Mutational analysis of a nanobody against a DUF503 domain-containing protein

A loop tryptophan, with a proline beside it, was the most distinctive residue of the site on the target, a DUF503 domain-containing protein from Acidobacteriota. All structures and outcomes here were computed, not measured, and real binding may differ.

Target sequence: MYVGIGILDLHLPWATDLKARRRVVRGLVDRVHARHRISIAETGDPGLPQRAQLGVAVVSGREDEVERMLQAVLDAADDVAEATVLDWSTRILEEEPS

Starting nanobody: QVQLQESGGGLVQAGGSLRLSCAASGSDFIILIAGWYRQAPGKEREFVATINEGGSTGYADSVKGRFTISRDNAKNTVYLQMNSLKPEDTAVYYCAVAVRFLGGPPPGAVYWGQGTQVTVSS

The two are predicted to dock like this:
């Protein structure tokens, strides 16, 4: 069993308030969920409307499927015109049940 | 640190076209995301268009289908092609960029141009 973890750090320079920020983040999450069942949520402090951190988790019996799902998150973030990726940190763990 | 020079504004008849340019210069940097804003007299500055590092674009509803943002990374230049211009497009147009400096501070610094006037006559 393979578990993929990602931390996505975004800059949203045009967001002037937390409502505008939420709209951009929701659009990204919806884009990811349109194609994949990937766990993705905001994990950072939303104190600045121009920054967002999202946590990502995926599981599969295949490492290449985990890699593909993590890449799909980065690809979706790159398609958000109002944002740019500052950092994308990933880790893949192999876990054996019992 | 980064200086932006807009050009290409002017007077044009309704239905006409203009192409705005925004040249960025300064220390070694990469444009992460760029945008165009506009401000008409007595109004707040409003978003027009944006383009990110990967080339994905976004537009205000009022300009969709008429305006096209693009970028030339080799020239550090951002463009706004404006077609089918209307009198309500009359405004000062501002370029803005967020950059990453090579070997410098963390990304996120935003720079603005001084603006270029676009006037659309009926």
């Amino acid at each position: 069993m393979y578990v993929g973890i990602g931390i996505l750090d975004l800059h949203l320079p045009w967001a002037t308030d937390l409502k505008a920020r939420r709209r951009v983040v929701r659009g990204l999450v919806d884009r990811v969920h349109a194609r994949h069942r990937i766990s993705i949520a905001e994990t950072g402090d939303p104190g600045l409307p121009q920054r967002a951190q999202l946590g990502v988790a995926v599981v599969s019996g295949r490492e290449d499927e985990v890699e593909r799902m993590l890449q799909a998150v980065l690809d979706a973030a790159d398609d958000v015109a109002e944002a740019t990726v500052l950092d994308w940190s990933t880790r893949i763990l192999e876990e054996e049940p019992s | 640190q980064v200086q932006l020079q807009e050009s290409g504004g002017g007077l044009v008849q309704a239905g006409g076209s203009l192409r705005l340019s925004c040249a960025a210069s300064g220390s070694d940097f990469i444009i992460l995301i760029a945008g165009w804003y506009r401000q008409a007299p007595g109004k707040e500055r409003e978003f027009v268009a944006t383009i990110n590092e990967g080339g994905s674009t976004g537009y205000a509803d009022s300009v969709k289908g008429r305006f096209t943002i693009s970028r030339d990374n080799a020239k550090n230049t951002v463009y706004l092609q404006m077609n089918s211009l209307k009198p309500e497009d009359t405004a000062v147009y501002y370029c803005a960029v967020a950059v990453r400096f090579l070997g410098g501070p963390p990304p996120g610094a935003v720079y603005w141009g001084q603006g270029t006037q676009v006037t659309v006559s009926s």

Residues were numbered sequentially along each chain, not by an antibody scheme. Initially, binder residues I33, Y37, T50 and A96 surrounded target W14, while N52 in CDR2 hydrogen-bonded to the target backbone at D78, V80 and A83. Each variant was made from, and compared with, the best design so far, termed the template.

The G54->A variant was built from the starting design and was predicted to be the stronger binder. Glycine at this CDR2 position had made no lasting contact, whereas the alanine methyl group rested against D78 in a target helix, probably adding packing with little bulk. The mutation was kept.

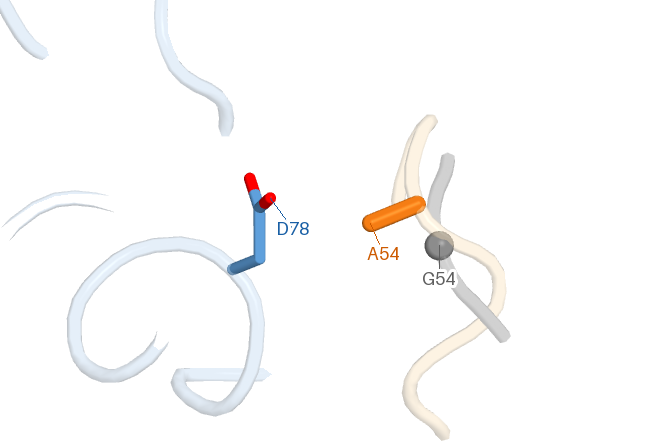
G54->A beside target D78, with the old residue in gray, the new in orange and the target in blue. The close-ups each come from a single predicted structure, whose polar contacts are dashed; the text counts only contacts that most of the models share.

Next came N52->Y with R100->W, which severely hurt predicted binding. No reliable pose emerged. In the template, N52 had bonded to the target backbone, as had CDR3 residue R100 at target L86. A tyrosine ring probably could not replace the compact amide, although neither mutation was isolated. Both were discarded.

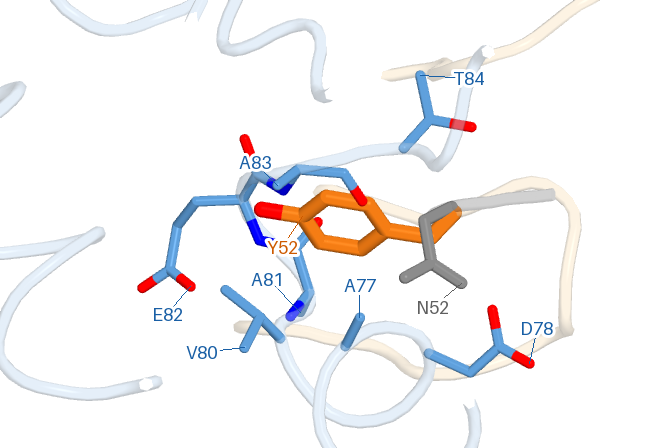
N52->Y overlaid on the template pose, near target D78, V80 and A83.

With E53->K and S56->T included, the nanobody was expected to outbind the template. Both lay in CDR2. Residue 53 still only grazed target T84, and threonine, like serine, bonded to the backbone of target D78 and lay against D79 and A81. Binder L32 lost its packing against target T84. These contacts did not explain the gain, though lysine may have suited the acidic site better than glutamate. Both mutations were carried forward.

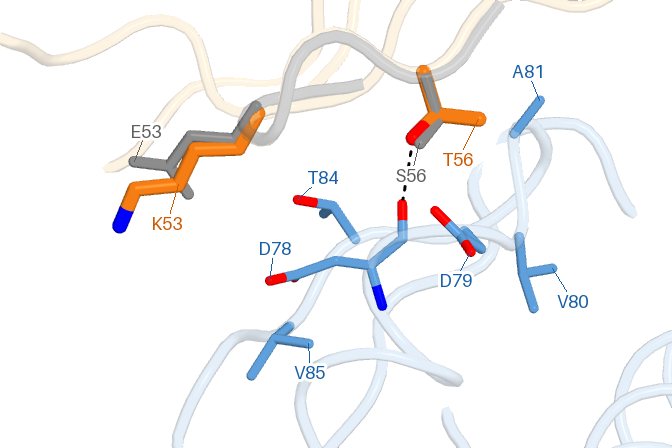
S56->T and E53->K with target D78, D79, A81 and T84.

The variant carrying T56->S and V110->N was modelled as the weaker binder. Residue 56 kept its contacts. In CDR3, residue 110 shifted from brushing target P13 and W14 to brushing H11, P13 and Q50, while binder P107 gained packing against target H11 and R51. Losing nonpolar surface at either mutated position may have outweighed that gain. The template stood.

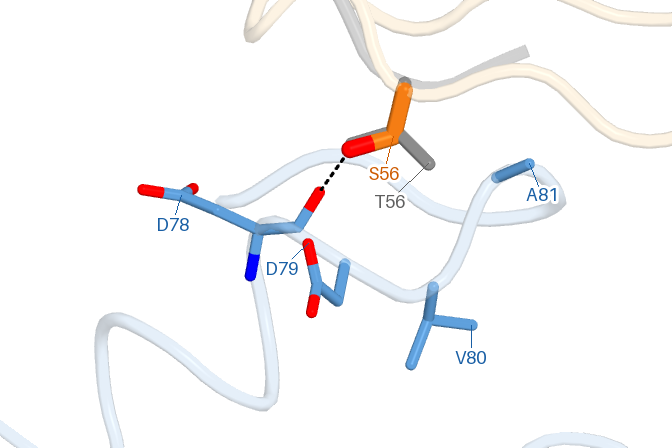
T56->S with target D78, D79, V80 and A81.

The pairing of I33->A with T50->I helped predicted binding. In CDR1, alanine gave up most of the packing against target P13, W14 and E82 to T84. In CDR2, residue 50 lost its hydrogen bond to target W14 but lay against W14, A81 and now E82. Binder L32 and K53 settled against target T84, with K53 adding a backbone hydrogen bond. Moving bulk from position 33 to 50 plausibly let these loops sit closer while keeping the indole covered. Both mutations entered the template.

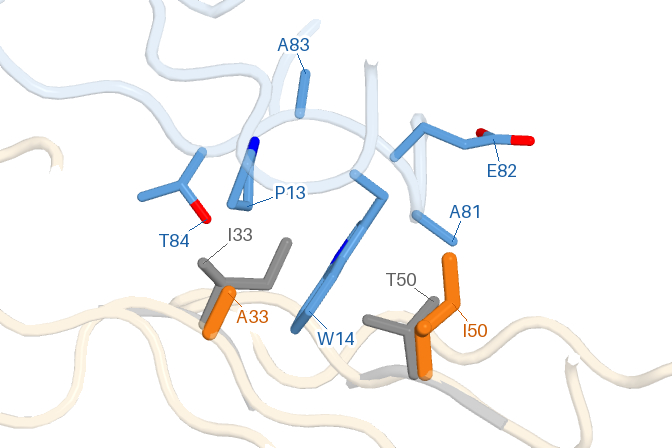
I33->A and T50->I with target P13, W14, A81, E82 and T84.

With N52->I and R100->Q, the nanobody was expected to fall far short of the template. It could not be placed with confidence. R100 had only skimmed target L86, so the likelier cause was I52, whose side chain cannot hydrogen-bond to the target backbone.

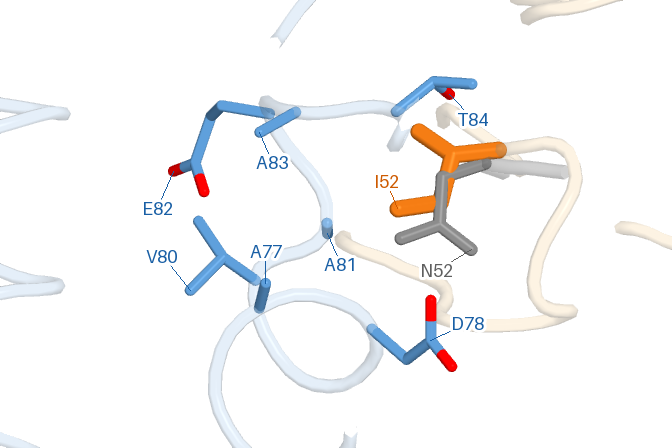
N52->I overlaid on the template pose, near target D78, V80 and A83.

The A54->G reversion was predicted to be a much weaker binder. It removed the methyl group that met target D78, and no dependable pose remained. Glycine may also have loosened CDR2. Because the starting design had docked with glycine here, the cost apparently depended on the intervening mutations.

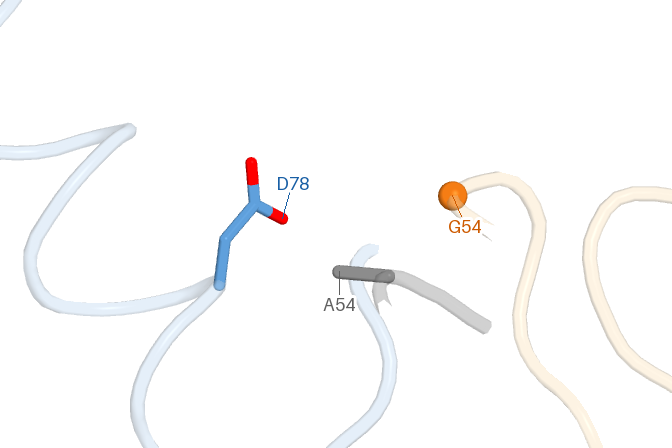
A54->G beside target D78.

Combining I50->V with K53->I hurt computed binding. The shorter valine still reached target W14 and A81 but no longer E82. Isoleucine at 53 stayed against target T84, though the backbone hydrogen bond disappeared. Either loss could have been responsible, and neither mutation was kept.

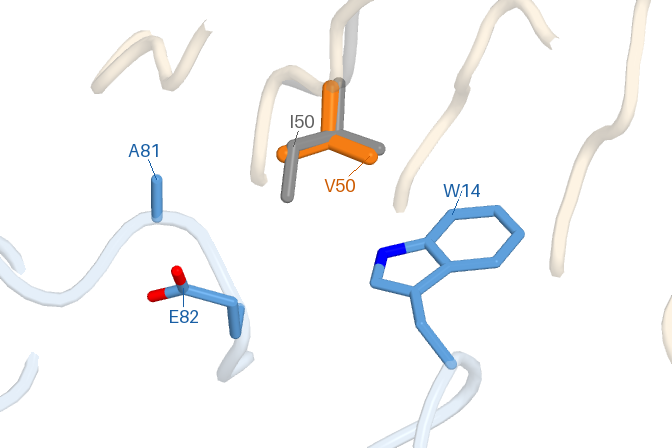
I50->V with target W14, A81 and E82.

When G108->H and V110->I were included, the nanobody was expected to underperform the template by a wide margin. Glycine had lightly touched target H11 and Q50; histidine pressed against H11, while residue 110 remained on target P13. Binder K53 lost its bond to target T84, and binder P107 left target L86, suggesting that extra CDR3 bulk had shifted the interface.

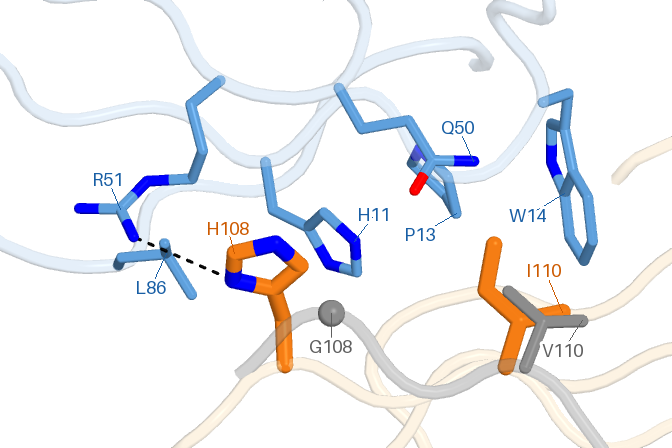
G108->H and V110->I with target H11, P13, Q50 and L86.

The R100->L variant was predicted to be neither stronger nor weaker than the template. Arginine had been at the fringe of target L86, and leucine made no persistent contact, so this side chain seemed to contribute little. R100 was retained.

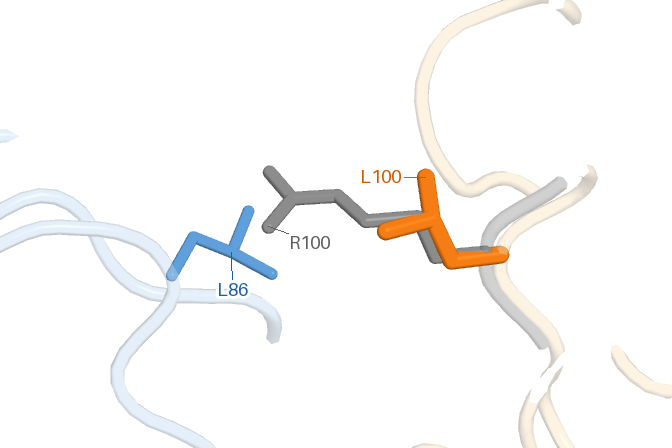
R100->L near target L86.

Introducing I50->L with A96->Y greatly harmed modelled binding. The pose became uncertain. Both original residues had lain against target W14, so a tyrosine in place of the small CDR3 alanine may have crowded the indole, although the different branching of leucine could also have mattered.

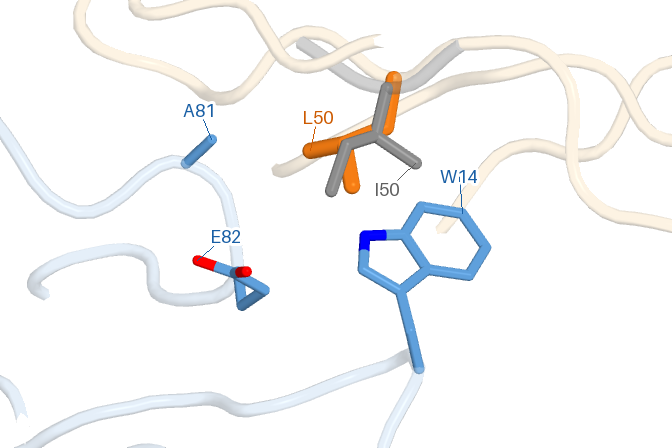
I50->L overlaid on the template pose, near target W14, A81 and E82.

With I50->Y and G108->F, the nanobody was expected to bind far more weakly than the template. No convincing arrangement was found. Aromatic rings probably exceeded the room available where isoleucine had met target W14, A81 and E82, or where glycine had passed target H11 and Q50.

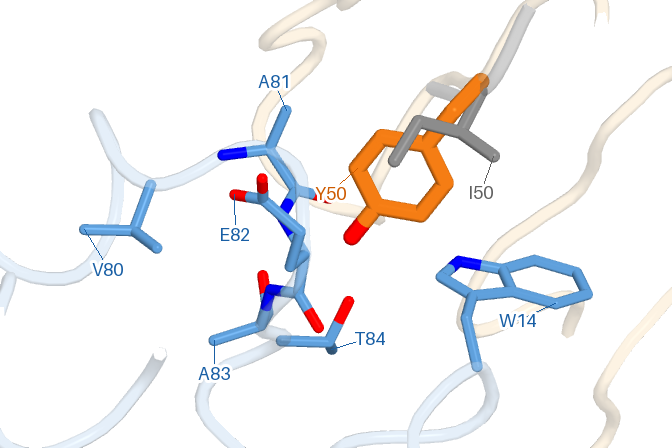
I50->Y overlaid on the template pose, near target W14, A81 and E82.

The variant restoring I50->T and T56->S was computed to be the weaker binder. T50 regained its hydrogen bond to target W14 but lost packing against W14 and E82. S56 kept its bond to target D78 but lost contact with A81. The recovered polar bond apparently did not repay the lost packing.

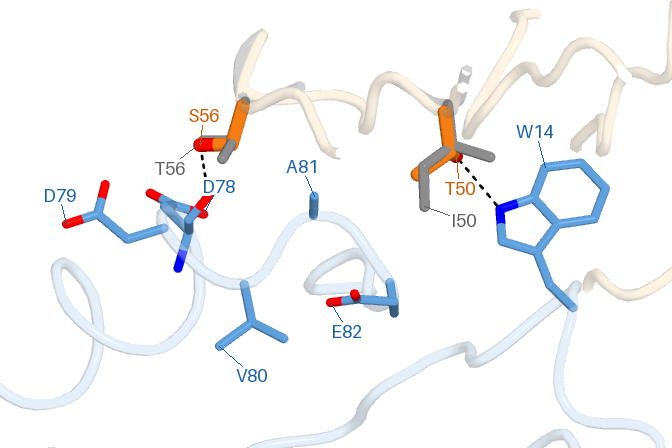
T56->S and I50->T with target W14, D78, D79, A81 and E82.

The mutation R100->T left predicted binding essentially unchanged. The faint contact with target L86 lapsed, as it had with leucine, again suggesting a peripheral position. The template was left as it was.

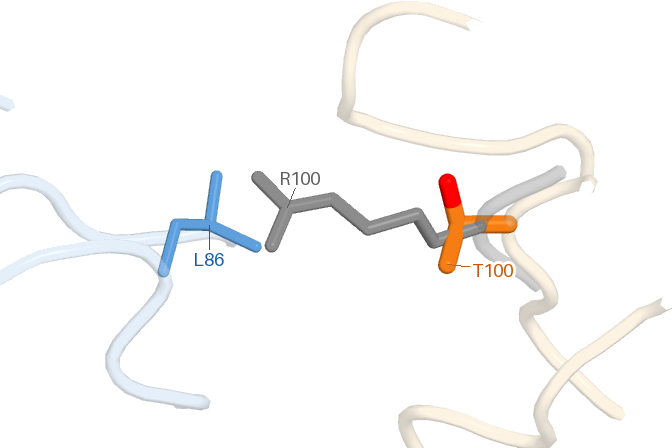
R100->T near target L86.

With N52->S and T56->V present, the nanobody was expected to trail the template badly. Its position on the target was unresolved. Serine may have been too short to span the backbone groups that asparagine had reached, and valine lacked the hydroxyl that had presumably bonded to target D78. Their effects were not separated.

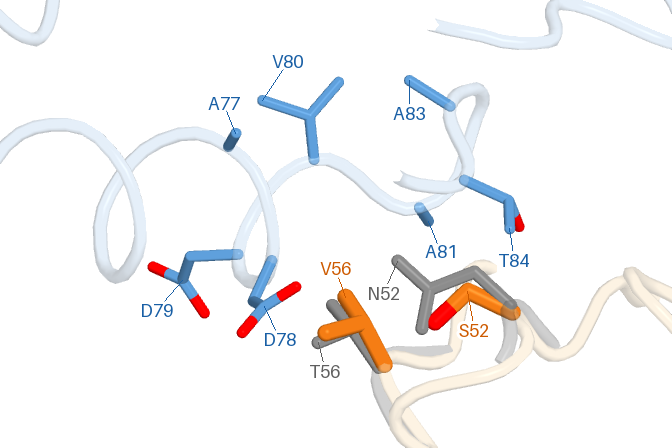
N52->S and T56->V overlaid on the template pose, near target D78, D79, V80 and A83.

The variant with A33->D and I50->T was predicted to be much the weaker binder. Where alanine had made only glancing contact, aspartate lay against target P13 and W14 and hydrogen-bonded to T84. T50 again traded packing for a bond to target W14, and binder N52 lost its packing against target A81. Placing a carboxylate against nonpolar rings, near acidic target E82, may have added to the cost.

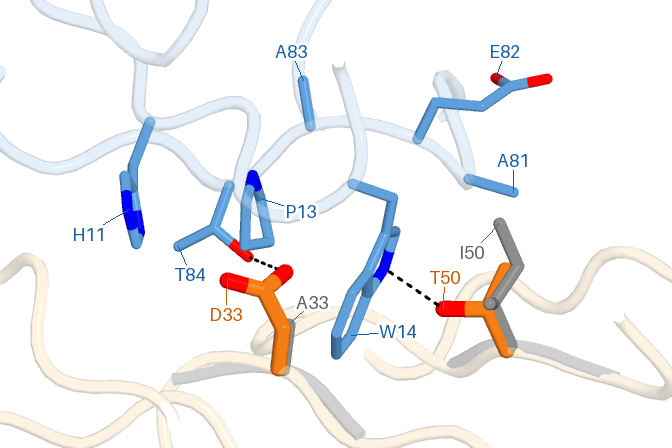
A33->D and I50->T with target P13, W14, A81, E82 and T84.

The best design overall carried I33->A, T50->I, E53->K, G54->A and S56->T. It was predicted to bind far better than the starting nanobody, with a confidently modelled interface.

Final nanobody: QVQLQESGGGLVQAGGSLRLSCAASGSDFIILAAGWYRQAPGKEREFVAIINKAGTTGYADSVKGRFTISRDNAKNTVYLQMNSLKPEDTAVYYCAVAVRFLGGPPPGAVYWGQGTQVTVSS

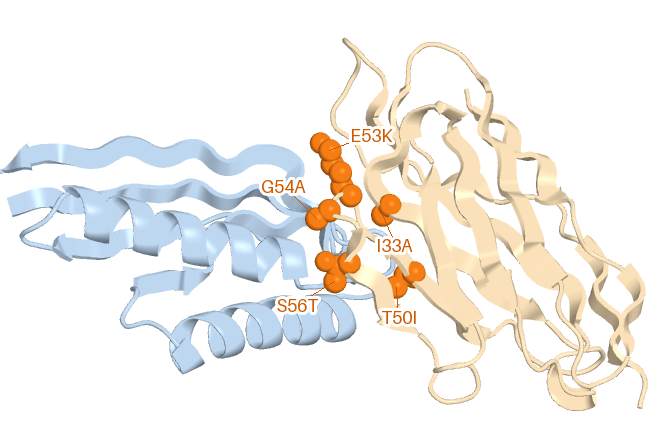
The final complex, with the target in pale blue, the binder in pale orange and the side chains that differ from the start as orange spheres.

The predictions favored a nonpolar enclosure for target W14, formed by binder Y37, I50 and A96, with isoleucine at 50 accompanied by a small alanine at 33. Along target D78 to T84, they favored a closely fitted CDR2: asparagine at 52 for hydrogen bonds to the backbone, lysine at 53 against T84, alanine at 54 against D78, and threonine at 56 for both a hydroxyl and packing. Of these preferences, only that at 54 was tested alone. Binder position 100 tolerated leucine and threonine. The predictions disfavored glycine at 54 and, on the evidence of paired mutations, replacement of N52, aspartate at 33, shorter side chains at 50, and bulky rings at 50, 96 or 108.